Antibody mutations against ketoisovalerate oxidoreductase subunit VorC

The target is ketoisovalerate oxidoreductase subunit VorC: MSKSDKKEPYPVINILECKACGRCLLACPKGVLSMSEELNERGYHYVVYKGEGCSGCANCFYTCPEPLAIEIHIPLKEEKAE

The starting antibody Fv, numbered sequentially along each chain, is: VH: QVQLQESGPGLVKPSETLSLTCTVSGGSISNDYYYWGWIRQPPGKGLEWIGSINHNGFTLYNPSLKSRVTISVDTSKNQFSLKMNSMTAADTAVYYCARVTVRLISIRNSRLRDWLDYWGQGTLVTVSS VL: QSALTQPPSVSGAPGQRVAISCTGSSANIGYYYAVHWYQQLPRTAPKLLIYGNSNRPSGVPDRFSGSQSGTSASLVITGLQPEDEADYFCQSYDKSSNRLVFGTGTKVTVL

Structure prediction before any mutation:
Amino acid sequence: MSKSDKKEPYPVINILECKACGRCLLACPKGVLSMSEELNERGYHYVVYKGEGCSGCANCFYTCPEPLAIEIHIPLKEEKAE
Amino acid sequence: QVQLQESGPGLVKPSETLSLTCTVSGGSISNDYYYWGWIRQPPGKGLEWIGSINHNGFTLYNPSLKSRVTISVDTSKNQFSLKMNSMTAADTAVYYCARVTVRLISIRNSRLRDWLDYWGQGTLVTVSS
Amino acid sequence: QSALTQPPSVSGAPGQRVAISCTGSSANIGYYYAVHWYQQLPRTAPKLLIYGNSNRPSGVPDRFSGSQSGTSASLVITGLQPEDEADYFCQSYDKSSNRLVFGTGTKVTVL
Repeated sequence: MSKSDKKEPYPVINILECKACGRCLLACPKGVLSMSEELNERGYHYVVYKGEGCSGCANCFYTCPEPLAIEIHIPLKEEKAE
Repeated sequence: QVQLQESGPGLVKPSETLSLTCTVSGGSISNDYYYWGWIRQPPGKGLEWIGSINHNGFTLYNPSLKSRVTISVDTSKNQFSLKMNSMTAADTAVYYCARVTVRLISIRNSRLRDWLDYWGQGTLVTVSS
Repeated sequence: QSALTQPPSVSGAPGQRVAISCTGSSANIGYYYAVHWYQQLPRTAPKLLIYGNSNRPSGVPDRFSGSQSGTSASLVITGLQPEDEADYFCQSYDKSSNRLVFGTGTKVTVL
């Protein structure tokens, strides 16, 4: 319910799949990603979303070398603009 | 609705550079939910993705073509372009531009990414001396 | 895997059911990588037929249906019509090579 009610896109990070390469931070045109101060179970300072400001461009998904680490959730209403 | 139209020369000499432009109408190229792609189809054969670009200038290229392909975007003209160097007879094909939707939509258990919902009419490019 | 594998051709009489397979790998077909389908009539641009495994855009008849299981997908045409004679391509995203990949294409012939 609450996740499906979000009005803006957001990234979802699979913490255990992130290996802290930093490419997604560099690719994000909105600057809404940062590295965690904590380590995941594999010893990486995984990437985190700042909580707002994602535009849904998916640059972070495409640049990330880990196939399961990032996905982008986009509100359904945005797809019908055309 | 959204329409795409390829423009450029239909004949290119071997070793020269192909230059094509796609003009988008009925919608803005400056949209975070879309990439803009180039696809080609040799006569009687299948489809090959060349590359894509979004309005921020972030590009993806087919690794087999990357060394000789440049895709660019001009948001003020609502256009994107393809340059392909060192053309040979094997590059003779119909070249399409298309809109690539990069939305993730949770429809049941599917993850929806990277479908091409609007295509240009295509332009035949022949490489011949 | 630079392409998804499809049968080169299938055929059926009007009114019959035909199915077109699309075979890939875990890098390009599965839970995270949906399959899309395009119809290409002779000498025309491809047209989106099915997206996200099973969704029909507005204007696509319900005799076209799609499904996905494991690392394969299927397009089914029921009630085959003469105007369905065309080439059909599947397409997905391959994360391992970071590219859009098309199937090898299937010609549907209506007898």

All structures and effects on binding described here come from computer prediction, not from laboratory measurement.

What happens when the first step changes heavy-chain I to L at position 105, in CDR-H3? The predicted effect is neutral, and the starting design stays. I105 only grazes target L76 and E79, and leucine grazes these and K77, while neighboring heavy-chain L104 loses its contact with target I72. The two side chains are hydrophobic isomers, and exchanging them at so loose a contact probably changes little.

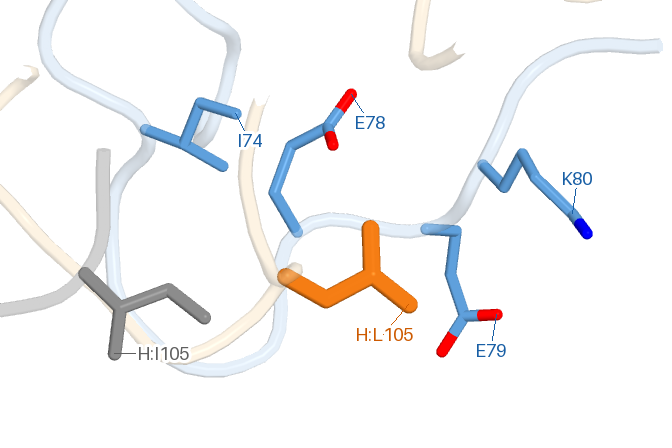
Heavy-chain I to L at position 105 near target I74, E78, E79 and K80, with the old binder laid onto the new pose, the old side chain gray, the new one orange and target residues blue. Throughout, dashed lines are the polar contacts of just the one model drawn; some don't hold up in repeat predictions, and the text doesn't count them.

How does the design respond to heavy-chain D to E at position 114, also in CDR-H3? It ranks about the same, and the mutation is set aside. Aspartate hydrogen-bonds to target Y62 and lies against it, and glutamate does both as well. The site seems to accept a carboxylate at either length, with nothing gained from the extra methylene.

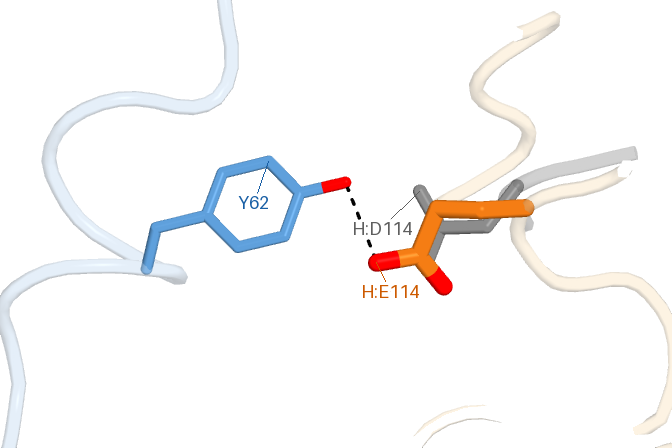
Heavy-chain D to E at position 114, beside target Y62.

What does heavy-chain L to F at position 104 do? This CDR-H3 mutation is predicted to be harmless, but it brings no gain and is not kept. Leucine rests on I72 and H73 in a strand of the target, and phenylalanine rests on the same residues. There is evidently room for a ring, though the added bulk finds no new partner.

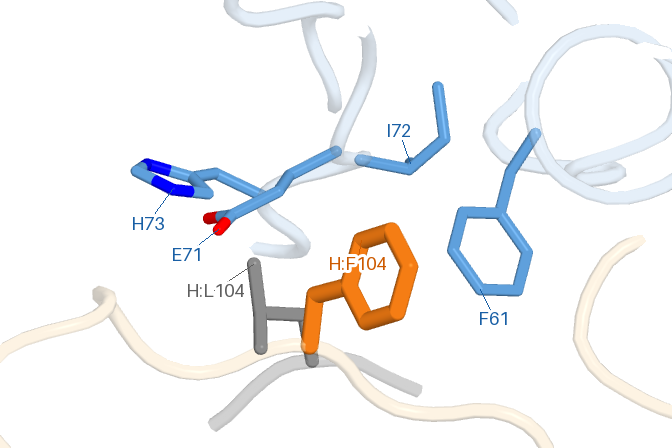
Heavy-chain L to F at position 104, with target F61, E71, I72 and H73.

What about heavy-chain Y to F at position 118, at the end of CDR-H3? No change in affinity is expected, so tyrosine remains. Neither residue makes a lasting contact with the target, which suggests that the hydroxyl removed here has no role at the interface.

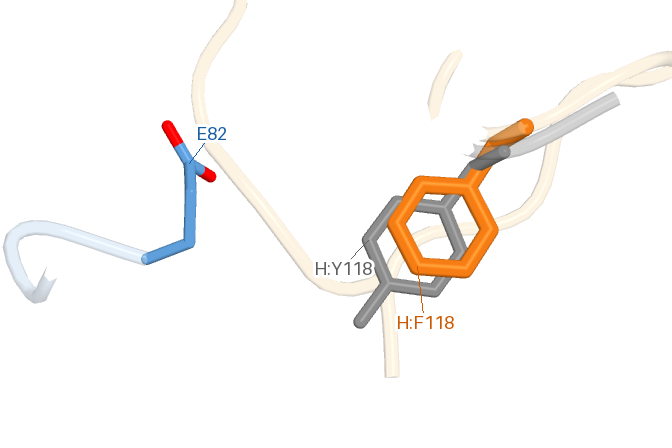
Heavy-chain Y to F at position 118, with target E82.

What follows from heavy-chain D to L at position 32, in CDR-H1? The design ranks far worse, and the mutation is rejected. D32 hydrogen-bonds to target S55 and sits against S55 and C57 in a loop. With leucine, the prediction no longer settles on a reliable pose, so no new contacts can be described. Leucine is similar in shape to aspartate but its side chain cannot accept a hydrogen bond, and the likely lesson is that this polar contact helps position the antibody.

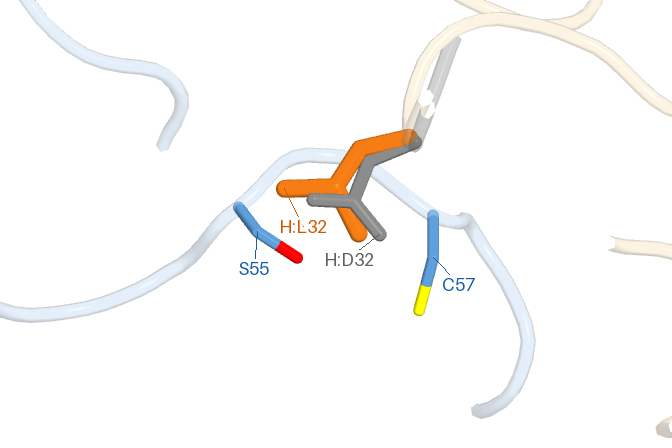
Heavy-chain D to L at position 32 near target S55 and C57, with the variant laid onto the earlier design's pose.

How does heavy-chain N to Y at position 56, in CDR-H2, fare? The predicted effect is positive, and this becomes the best design so far. Asparagine touches target P29, whereas tyrosine reaches both P29 and C57. Aromatic rings pack well against proline, and the broader side chain plausibly covers these loop residues better. Elsewhere, heavy-chain I107 gains contact with target H73, and heavy-chain D114 stops packing against target Y62, so the benefit may not be entirely local.

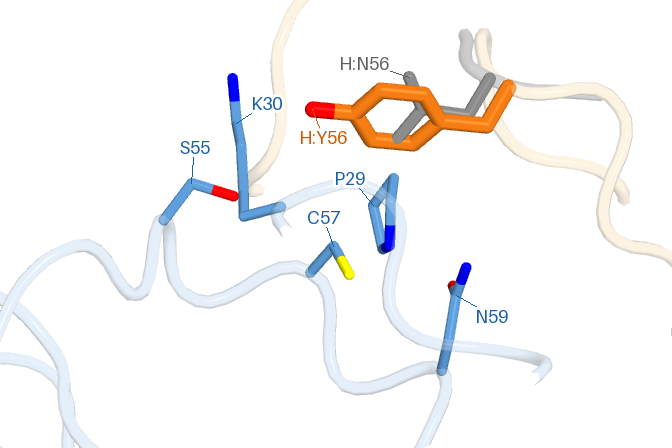
Heavy-chain N to Y at position 56, with target P29, K30, S55, C57 and N59.

With Y56 in place, what comes of pairing heavy-chain Y to W at position 35 with heavy-chain V to N at position 102? The pair ranks level with the best design so far, and neither mutation is carried forward. In CDR-H1, Y35 hydrogen-bonds to target N59 and the backbone of C57 while leaning on Y62. Tryptophan keeps the C57 bond and the Y62 contact but loses the bond to N59. In CDR-H3, V102 only brushes target G56, A58 and I74, whereas asparagine forms a hydrogen bond to Y62. Heavy-chain F58 also trades its contact with target Y62 for one with A27. Gains and losses may cancel, but the effect of each mutation cannot be separated.

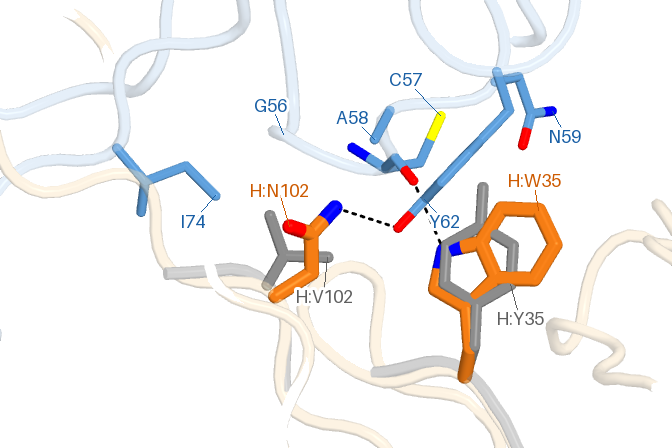
Heavy-chain Y to W at position 35 and V to N at position 102, with target G56, C57, A58, N59, Y62 and I74.

What is the result of heavy-chain V to G at position 102? The mutation is expected to enhance affinity, and it joins Y56 in the best design so far. Valine's light contacts with target G56, A58 and I74 shrink to a faint touch on I74. Meanwhile, heavy-chain R103 gains contact with target E79, and heavy-chain D114 packs against target Y62 again, although heavy-chain Y56 loses target C57 and heavy-chain I107 loses target H73. Glycine adds no contact itself, so the gain is probably indirect: without a branched side chain, the CDR-H3 backbone may be freer to place its other residues.

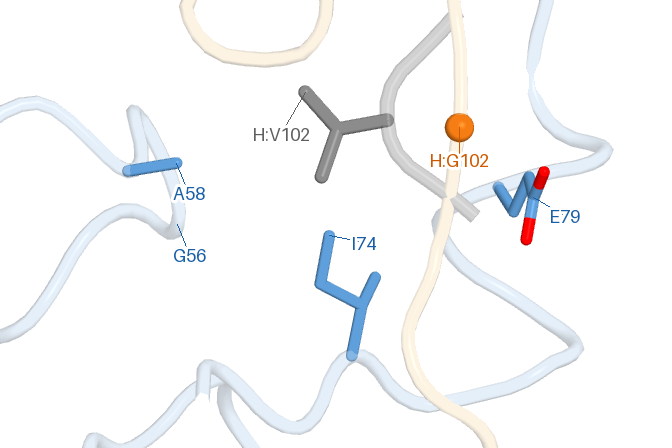
Heavy-chain V to G at position 102, with target G56, A58, I74 and E79.

What is the effect of light-chain Y to F at position 93, in CDR-L3? It is computed to be neutral, and tyrosine is retained. Both side chains lie against F61 and Y62 on a target helix. The aromatic ring appears to supply this contact, with little need for the hydroxyl.

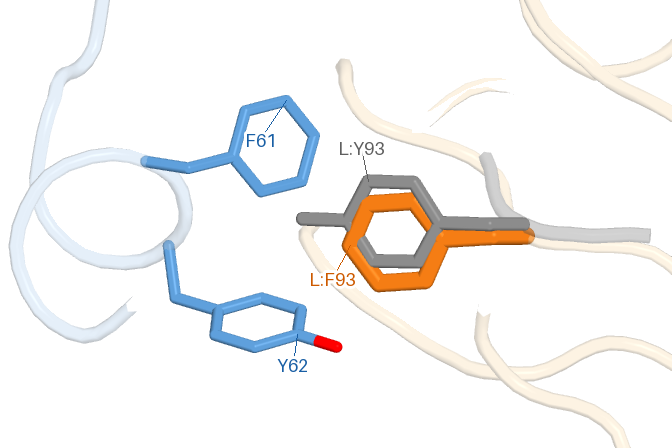
Light-chain Y to F at position 93, beside target F61 and Y62.

And light-chain L to Q at position 100, in the same loop? The ranking is essentially unchanged, and the mutation is dropped. Neither the hydrophobic leucine nor the polar glutamine is in steady contact with the target. A salt bridge between heavy-chain R103 and target E79 disappears without an apparent cost, which hints that the design does not depend on it.

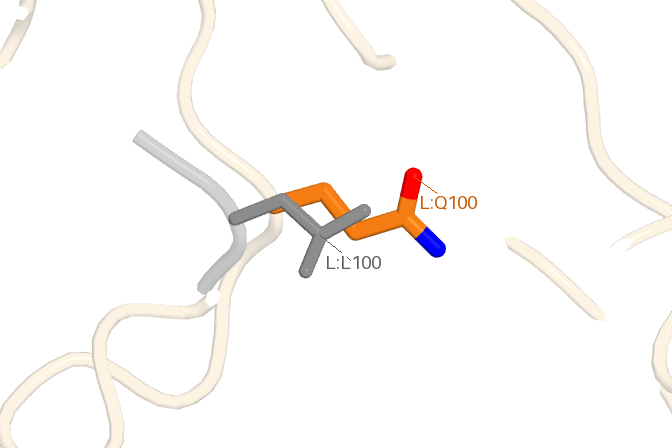
Light-chain L to Q at position 100, with no target residue close enough to be drawn.

Where does light-chain K to N at position 95 leave the design? The predicted effect is strongly negative, so lysine stays. From CDR-L3, K95 hydrogen-bonds to the backbone of target F61 and C64 and packs against F61 and P67. Asparagine keeps only a glancing contact with P67, and a renewed contact between heavy-chain Y56 and target C57 does not compensate. Lysine offers a long hydrocarbon stem for packing and a charged tip suited to backbone carbonyls. Asparagine can donate hydrogen bonds too, but is probably too short to do so here.

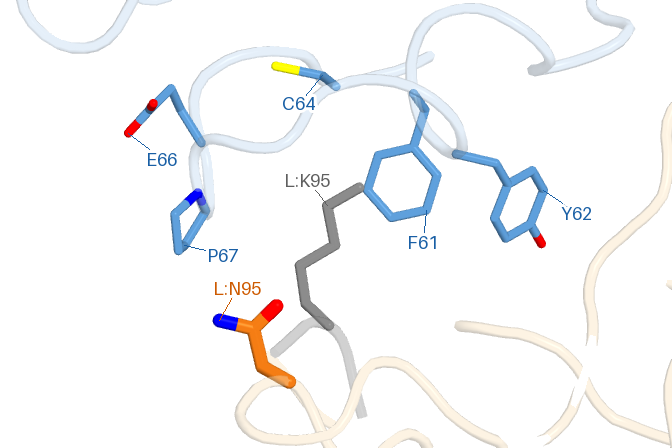
Light-chain K to N at position 95, with target F61, Y62, C64, E66 and P67.

What happens with heavy-chain L to K at position 60, in CDR-H2? The mutation is computed to be unfavorable and is discarded. Both leucine and lysine touch target Y62, so the contacts alone do not explain the drop. One possibility is that a compact hydrophobic group suits this ring better than a flexible, charged one that is costly to shield from water.

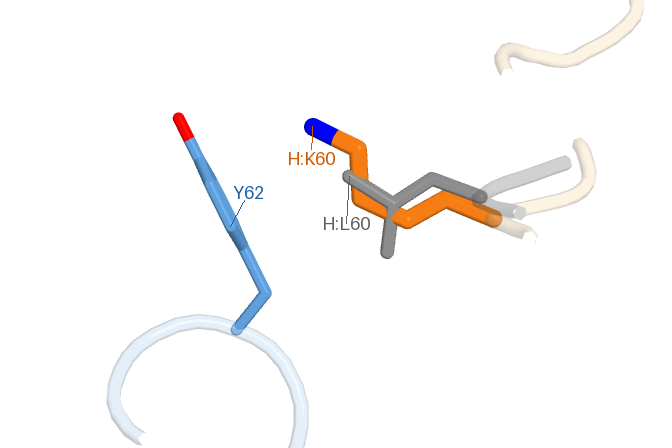
Heavy-chain L to K at position 60, beside target Y62.

How does heavy-chain F to S at position 58, also in CDR-H2, compare? It is expected to reduce affinity greatly, and phenylalanine is kept. F58 spreads across N59, Y62 and T63 on the target helix. Serine gives up that packing and makes a hydrogen bond to N59 instead. Heavy-chain Y35 also loses its bond to the backbone of target C57, and heavy-chain R103 its packing against target E79. A new hydrogen bond seems a poor replacement for the surface that the ring covers.

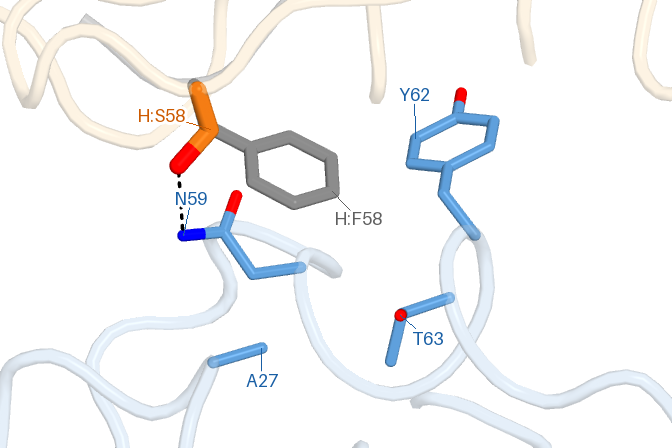
Heavy-chain F to S at position 58, with target A27, N59, Y62 and T63.

What does heavy-chain F to T at position 58 give? This mutation is predicted to be very harmful, and the best design so far stands. Threonine hydrogen-bonds to target N59 and packs against it, but misses Y62 and T63. Heavy-chain Y35 again loses its bond to the target C57 backbone, heavy-chain R103 loses its salt bridge to target E79, and heavy-chain D114 no longer packs against target Y62. Together, serine and threonine suggest that this position needs a large hydrophobic face, which may also steady the contacts around it.

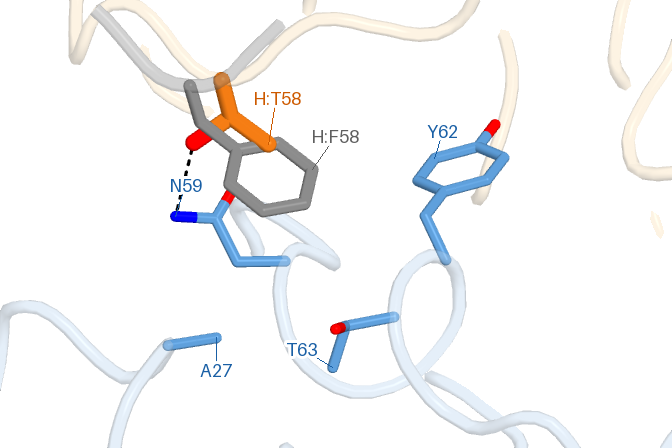
Heavy-chain F to T at position 58, with target A27, N59, Y62 and T63.

What results from combining heavy-chain L to S at position 104 with heavy-chain I to D at position 105? The design ranks better, and both mutations are kept. L104 lies against target I72, whereas S104 forms a hydrogen bond between its own backbone and that of target K77. I105 skims target H73 and L76, and D105 skims L76 and K77. Heavy-chain R103 loses both its packing and its salt bridge with target E79. The polar pair may let CDR-H3 settle differently along the target's C-terminal stretch, and aspartate may suit the nearby lysine, although no salt bridge is seen. Because the mutations arrive together, neither can be credited alone.

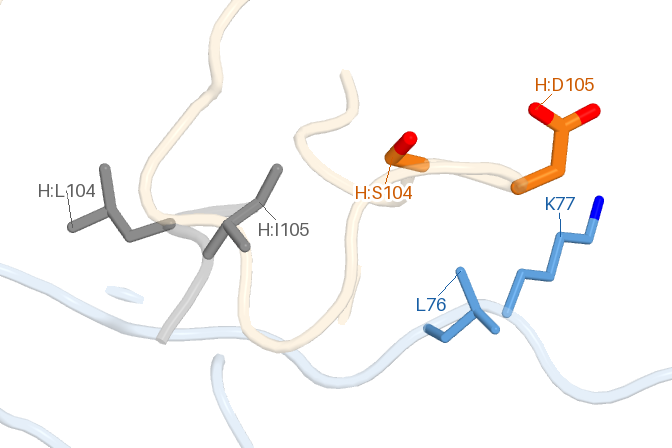
Heavy-chain L to S at position 104 and I to D at position 105 near target L76 and K77, with the old binder laid onto the new pose.

The best design overall carries heavy-chain Y56, G102, S104 and D105 with an unchanged light chain. It ranks far better than the start, and its interface is predicted with confidence.

Its sequence is: VH: QVQLQESGPGLVKPSETLSLTCTVSGGSISNDYYYWGWIRQPPGKGLEWIGSINHYGFTLYNPSLKSRVTISVDTSKNQFSLKMNSMTAADTAVYYCARVTGRSDSIRNSRLRDWLDYWGQGTLVTVSS VL: QSALTQPPSVSGAPGQRVAISCTGSSANIGYYYAVHWYQQLPRTAPKLLIYGNSNRPSGVPDRFSGSQSGTSASLVITGLQPEDEADYFCQSYDKSSNRLVFGTGTKVTVL

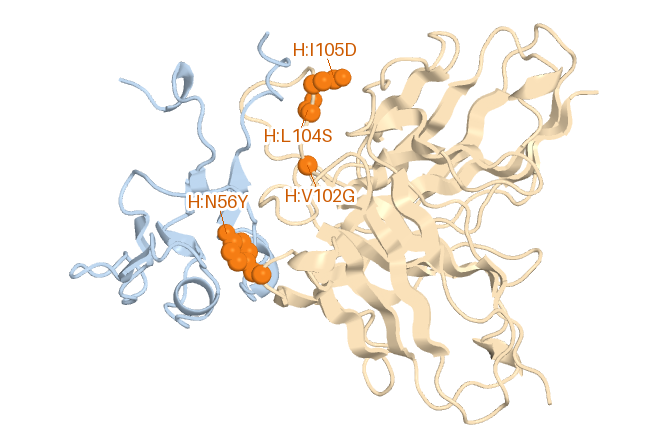
The whole final complex, with the target pale blue, the binder pale orange and the side chains that differ from the start as orange spheres.

What, then, does this target want from a binder? The predictions favor hydrophobic and aromatic cover for the helix bearing N59, F61, Y62 and T63: a large ring at heavy-chain 58, leucine at heavy-chain 60, and tyrosine or phenylalanine at light-chain 93. Around that patch they favor well-placed polar groups, namely heavy-chain D32 for target S55, the long light-chain K95 for the backbone of target F61 and C64, and either acidic residue at heavy-chain 114 for target Y62. Heavy-chain Y35 adds hydrogen bonds to target C57 and N59, and tyrosine is preferred to asparagine at heavy-chain 56, against target P29.

In CDR-H3, the predictions favor glycine at 102 and the serine and aspartate pair at 104 and 105, in a loop that meets target I72 to K77 largely through hydrogen bonds involving the backbone. The changes they count against are leucine at heavy-chain 32, small polar residues at heavy-chain 58, lysine at heavy-chain 60 and the shorter asparagine at light-chain 95.